A minibinder against L-serine deaminase, mutation by mutation

A phenylalanine on one helix of L-serine deaminase from Eubacteriales marked this binding site, which also took in several charged side chains and a hydrophobic stretch near the N-terminus. A 94-residue minibinder met that surface with its first and third helices. All structures and binding effects described here were computed rather than measured.

Target sequence: MSISMFDILGPITVGPSSSHTAGAVRLGLACRTILGEEVKKAKITFYGSFADTYRGHGTDKAVIGGLLGFNTDNVKIRESLQLAQFRGMQYEFFTGEEGRYHPNTLAIEASGKNTTISLRGASIGGGQIRIQELNGFPMEAACLMDTLLVVNKDSPGVLANIAITLNVAGYNIANLRLARTKREGDVITVIESDARVDEATIKNLMGVQDVLRVISMPKF

Starting binder: SEEDEEAKEVIDEMEDKVIEIMKAFRDAVEKDDIEKMEEAKIDVKEVKEFLAKAIEEAGDGDGDEDIKEQLINAFKFLKELVKEMKKFIEERKQ

Backbone model:
Amino acid sequence: MSISMFDILGPITVGPSSSHTAGAVRLGLACRTILGEEVKKAKITFYGSFADTYRGHGTDKAVIGGLLGFNTDNVKIRESLQLAQFRGMQYEFFTGEEGRYHPNTLAIEASGKNTTISLRGASIGGGQIRIQELNGFPMEAACLMDTLLVVNKDSPGVLANIAITLNVAGYNIANLRLARTKREGDVITVIESDARVDEATIKNLMGVQDVLRVISMPKF
Amino acid sequence: SEEDEEAKEVIDEMEDKVIEIMKAFRDAVEKDDIEKMEEAKIDVKEVKEFLAKAIEEAGDGDGDEDIKEQLINAFKFLKELVKEMKKFIEERKQ
């Protein structure tokens, strides 16, 4: 990736002060959190209004800032493209087919040293996001509460054992949904709780039969 | 780990310095102040040399490989940045 003096010398766009720019940061943060490691490479596809405006509104800087791990109030987001290059993150921006998704939708294919994920989500206003697809699993995760994403086999009793493990640890489950991509195979169980589930409980969940992966996402 | 957190703090500090230097360079270009442009270039070279020393001190196979890779990536970025700044300044001098 070569350095562009145009990007360095061009006007500095305002950081994520709009609700939709803040959503782009949060989608990048969610992607990074699910990846679980530093992002080495990212391909970002913008849809609808994002596709038309992302350079002029700083949405490109916002999503990269989230992938770098910056919260929406971090002033470093203004320099996200240069900071990504400083850290060695390779990134590319694309535009997607008009009319297929919510107007402020983006998709991220992100790779770290060990893992790769594909995430699609929307910035739905008020800084709020909705994750709509993860690694081919259609879903609806609003991220308004602390959320667990549990990848598990769709087998008898697995859901009950997940719920019991959380209950024994003292957590209240506010919402629980299953997302499936196939008639058979793995599912993602989306669990919203009143409090962030601690590392000890996450470890216990990993020990539940037919649980394959547990990802903890804080509310954004 | 504690060592990883300390290394991340050093990298964050270097990032902050580079951001400050790039702001100074942008301002110097806007004002057509060649001396300030050269000063910013020298400041970037100093950060680059600090990173080169940190890479050398990390050695082969010691410590976290991800941290060493981050230092190398930062060094490569700053090396290219100095090159582009030098080219830009020389063109402005005629």

That phenylalanine, target F86, lay against binder E15, V18, A74, F77 and L78. Each mutant was made from and compared with the best design so far, the incumbent, and its mutations were carried forward only where stated.

The E69R mutant showed reduced predicted binding. Binder E69, on helix 3, had formed a salt bridge with target K40. Arginine probably turned attraction into repulsion, though the complex could not be modelled reliably.

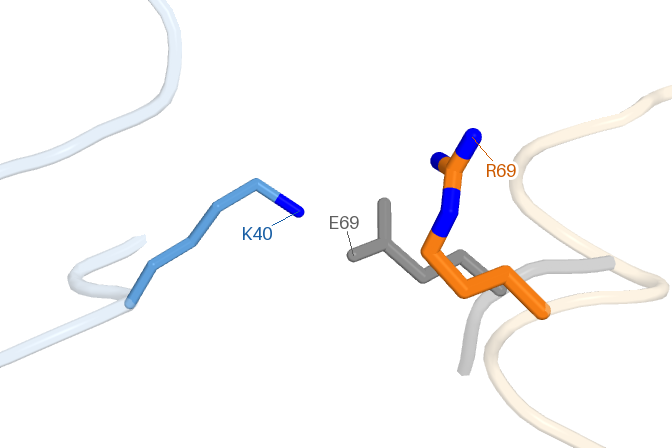
E69R beside target K40, with the old side chain gray, the new one orange and target residues blue. Dashes in these pictures mark polar contacts in a single prediction; the discussion ignores those that don't recur across predictions.

With E15D, E69D and E80P swapped in, the binder ended up far weaker in prediction, with no dependable placement. Binder E15 had bridged target K76 and R87, and binder E80 had touched target I3. Shorter aspartates may have missed their partners, and proline may have distorted helix 3.

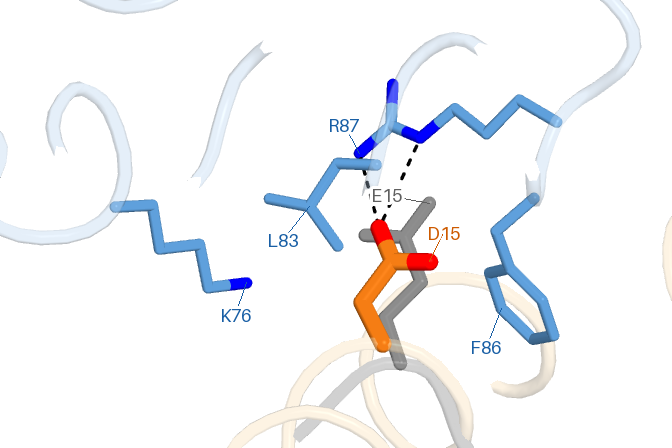
E15D with target K76, L83, F86 and R87.

D16Y with D66S left predicted binding far weaker. The two aspartates had paired with target K76 and K113, respectively. Neither replacement was charged, so lost salt bridges were a plausible cause, but the mutant's position was uncertain.

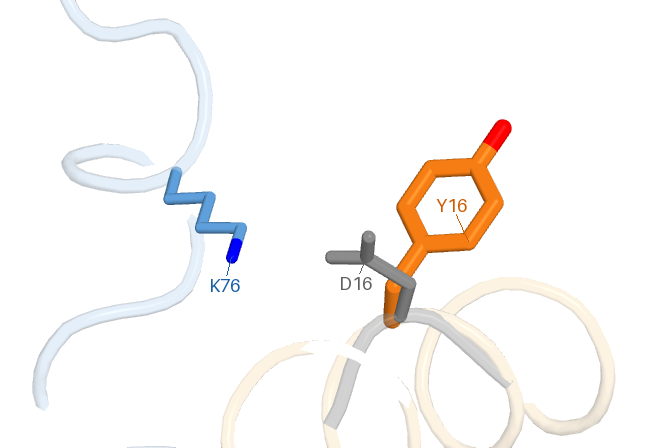
D16Y near target K76, laid onto the earlier design's pose.

The E15Q, R26E and L81H mutant showed greatly reduced predicted binding and could not be docked convincingly. Binder R26 had paired with target E79 and hydrogen-bonded to the backbone of target I8. Reversing that charge, neutralizing binder E15 or putting polar histidine against target I3 could each have hurt.

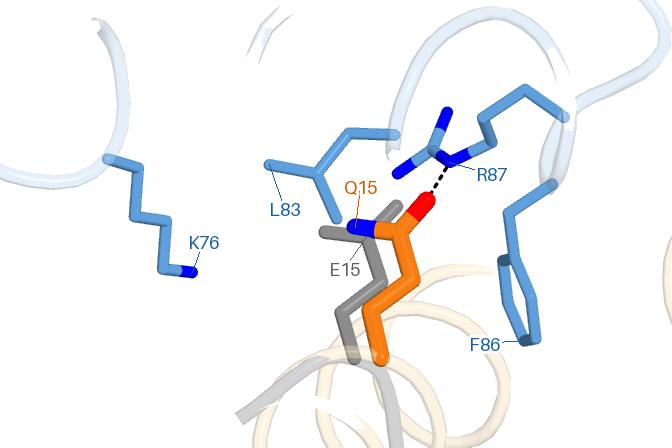
E15Q with target K76, L83, F86 and R87.

With E65F swapped in, the design was predicted to bind much like the incumbent. The glutamate had only grazed target K113 and phenylalanine found no lasting partner, suggesting a peripheral position.

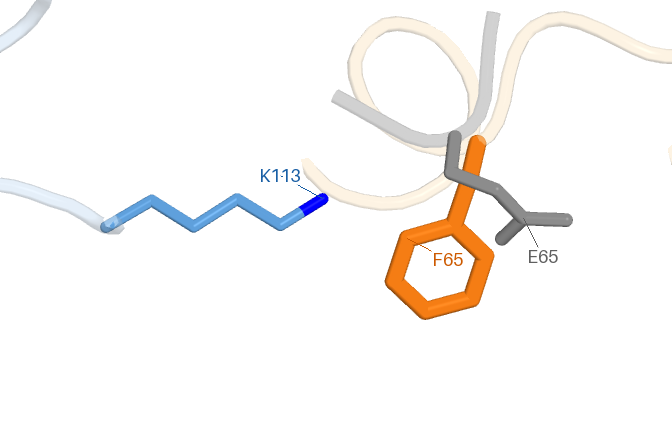
E65F near target K113.

E84R with F88Y left predicted binding about equally good. Arginine kept the contact with target M5 and added I8, while the ring at binder position 88 shifted from target L9 to M5. Gains and losses elsewhere may have balanced out.

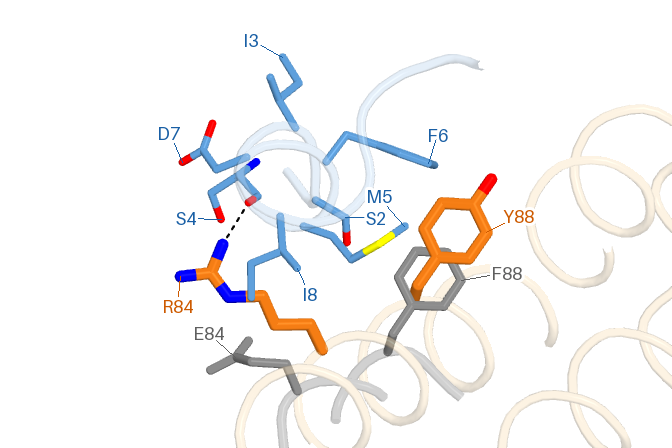
E84R and F88Y with target S2 through I8.

The A74D mutant showed sharply reduced predicted binding. Binder A74 had nestled against target F86, their backbones hydrogen-bonded. No trustworthy complex emerged, but so close an approach probably left a carboxylate short of both room and water.

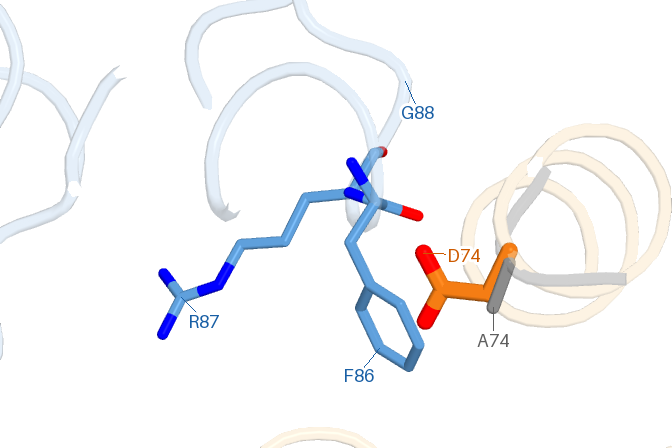
A74D laid onto the earlier design's pose, with target F86, R87 and G88.

Swapping in M14Q and F77Y gave a far stronger predicted binder, which became the incumbent. Binder position 14 only brushed target F86 before and after. Tyrosine preserved the ring's packing against target I3, Q85 and F86, reached Q82, and hydrogen-bonded to both glutamines. That made it the likelier contributor, although neither mutation was tested alone.

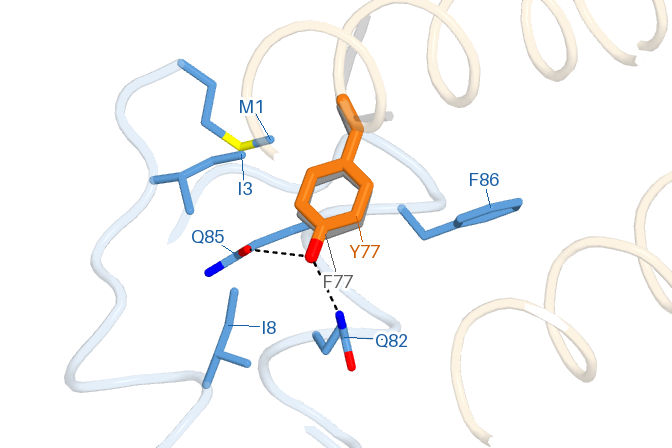
F77Y among target residues including I3, Q82, Q85 and F86.

Y77L with L78F left the binder far weaker in prediction, its placement unresolved. Both original side chains had rested on target F86. Leucine lacked tyrosine's broad face and hydroxyl, while a bulkier ring next door may have crowded the fit.

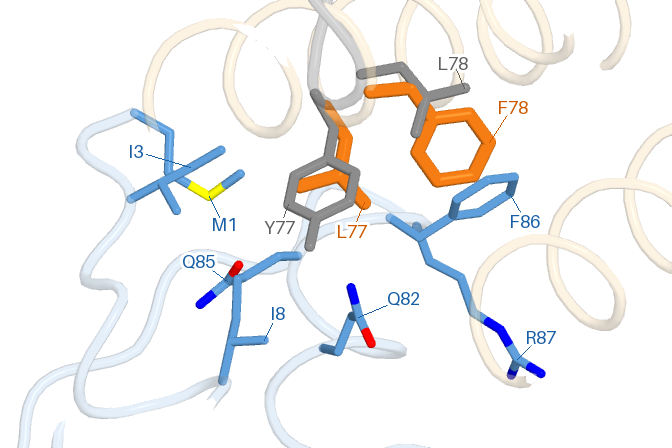
Y77L and L78F laid onto the earlier design's pose, near target I3, Q82, Q85 and F86.

The M22L mutant showed improved predicted binding and became the incumbent. Both side chains lay against target Q82, but elsewhere binder R26 gained packing against target I8, binder L81 met target I3, and binder A74 recovered its backbone hydrogen bond. Leucine may have seated helix 1 better. Binder Y77 lost its hydrogen bond to target Q82, so that bond appeared dispensable.

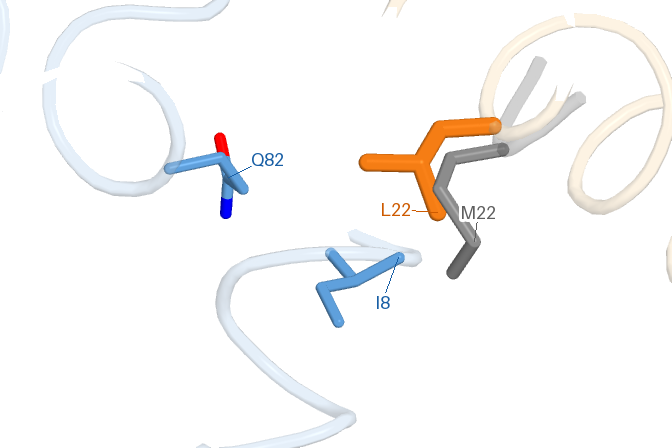
M22L with target I8 and Q82.

With E84K swapped in, predicted binding ended up far weaker. Lysine kept target I3 but left M5 and hydrogen-bonded to the backbone of D7, while binder R26 lost its hold on target I8. Arginine had been tolerated here in an earlier double mutant, so this rearrangement seemed a better explanation than positive charge alone.

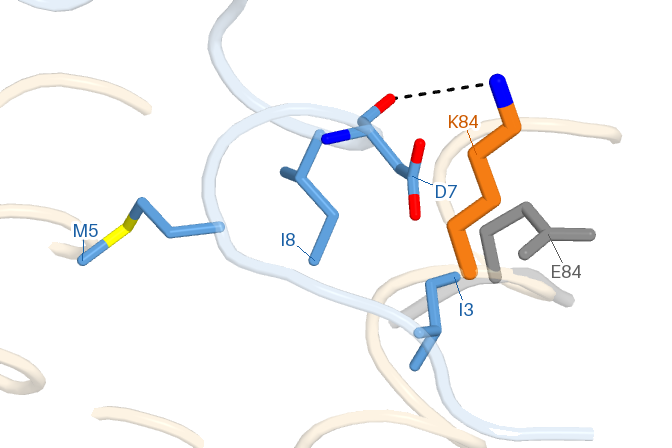
E84K with target I3, M5, D7 and I8.

F88G left a weaker predicted binder. The ring had covered target M5 and L9, whereas glycine scarcely reached M5. Lost hydrophobic packing, perhaps with a looser helix, was the probable cost.

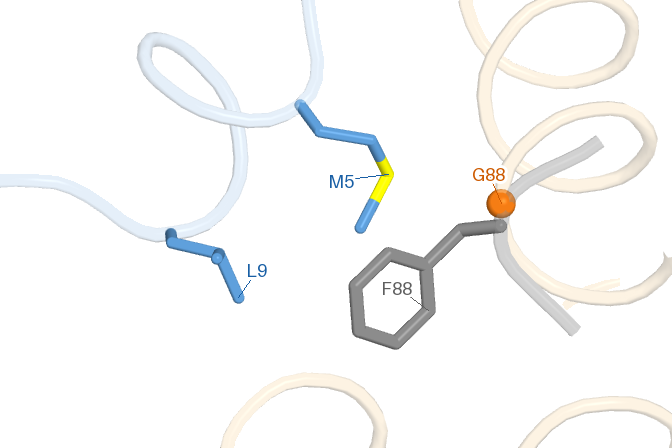
F88G with target M5 and L9.

The N73H and Y77Q mutant showed much poorer predicted binding and no reliable bound arrangement. Binder N73 had rested on target G88, and binder Y77 had spanned target I3, Q82, Q85 and F86. Losing the aromatic ring was again suspect, though histidine may have contributed.

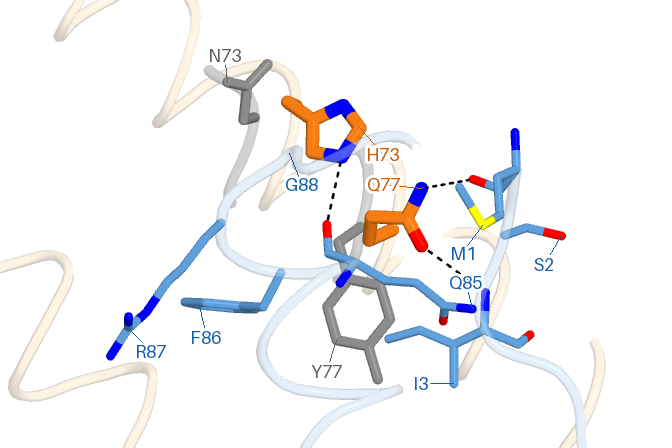
Y77Q and N73H near target residues including I3, Q85, F86 and G88.

Swapping in I11E and N73Q weakened predicted binding. Binder position 11 still skimmed target F86, and position 73 still met target G88. Nothing was lost elsewhere, so the contacts did not explain the decline.

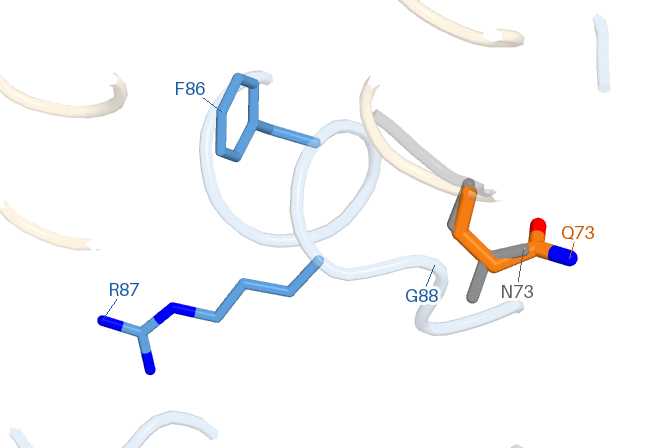
N73Q with target F86, R87 and G88.

F88Y alone left predicted binding about as good as the incumbent's. Tyrosine covered target M5 and L9 just as phenylalanine had, suggesting that the ring mattered and the hydroxyl added little.

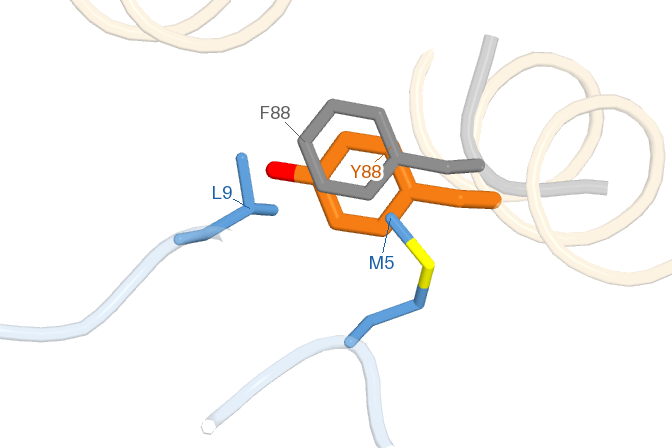
F88Y with target M5 and L9.

The I19V, G59K and E80G mutant showed improved predicted binding and became the incumbent. Valine kept target L83 but released E79, glycine nearly gave up target I3, and binder L22 gained target I8. The lysine, on helix 2, made no persistent target contact. Smaller side chains may have let the surfaces settle together, but no mutation could be credited individually.

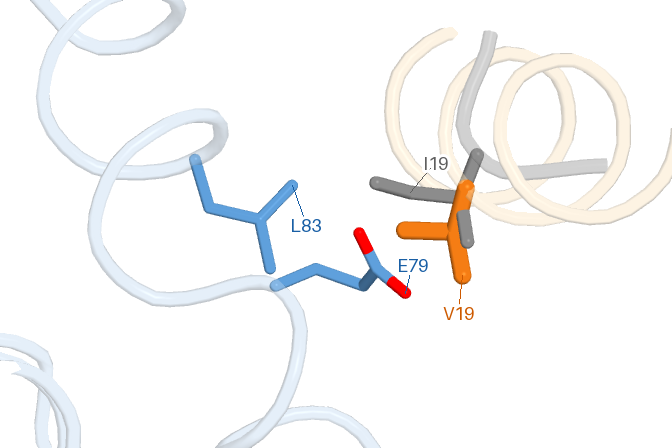
I19V with target E79 and L83.

With E69W, A74F and Y77W swapped in, the binder ended up far weaker in prediction. All three rings found packing, but the salt bridges from binder positions 69, 26 and 66 to target K40, E79 and K113 disappeared. The added bulk probably shifted the binder off those pairings.

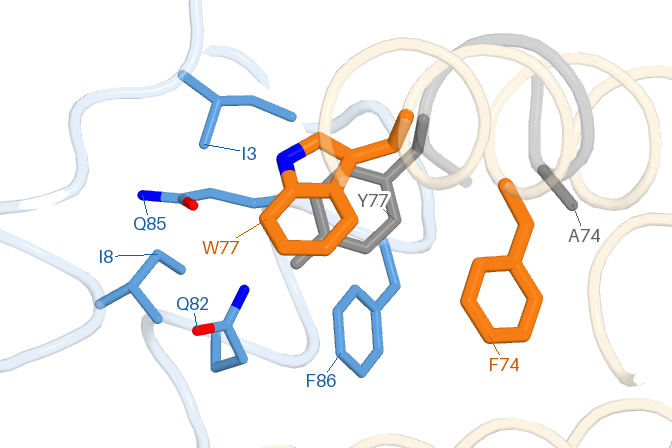
Y77W and A74F with target I3, I8, Q82, Q85 and F86.

N73D with L81W left predicted binding far weaker. Aspartate stayed on target G88, and tryptophan reached beyond target I3 to I8 and Q82. However, binder A74 lost its backbone hydrogen bond, and binder Y77 and F88 let go of target Q82 and L9, respectively. Tryptophan may have acted as a wedge, though the new charge could also have mattered.

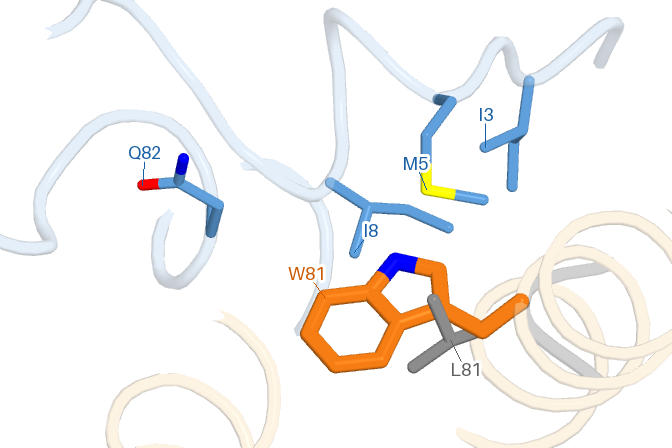
L81W with target I3, M5, I8 and Q82.

The best design carried M14Q, I19V, M22L, G59K, F77Y and E80G, and was predicted to bind far better than the start, with a confidently modelled interface.

Final binder: SEEDEEAKEVIDEQEDKVVEILKAFRDAVEKDDIEKMEEAKIDVKEVKEFLAKAIEEAKDGDGDEDIKEQLINAFKYLKGLVKEMKKFIEERKQ

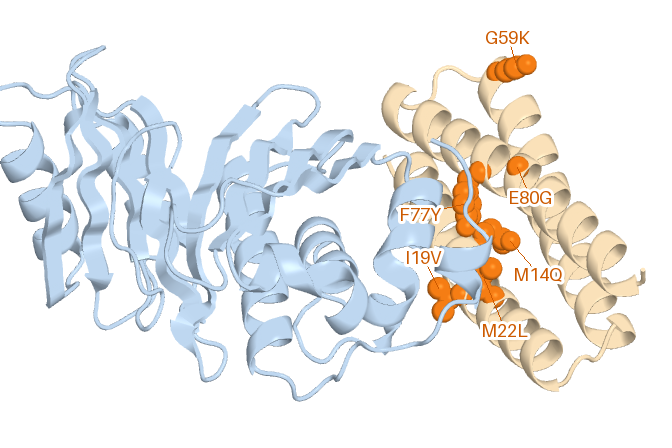
The final complex, with the target pale blue, the binder pale orange and side chains that differ from the start as orange spheres.

Around target F86, the predictions favored a binder with a small alanine at 74, tyrosine at 77 and moderately sized aliphatic side chains nearby: valine at 19 and leucine at 22, 78 and 81. Over target M5 and L9 they favored an aromatic ring at binder position 88, either phenylalanine or tyrosine. They also favored complementary charges, with binder E15, D16, D66 and E69 facing the target's lysines and arginine, and binder R26 facing target E79.

The single mutations they disfavored were aspartate at 74, arginine at 69, lysine at 84 and glycine at 88. On the less direct evidence of combined mutations, they also argued against removing salt bridges, putting proline in helix 3, dropping the ring at 77, or crowding 74, 77, 78 and 81 with larger aromatics, even where those made new contacts.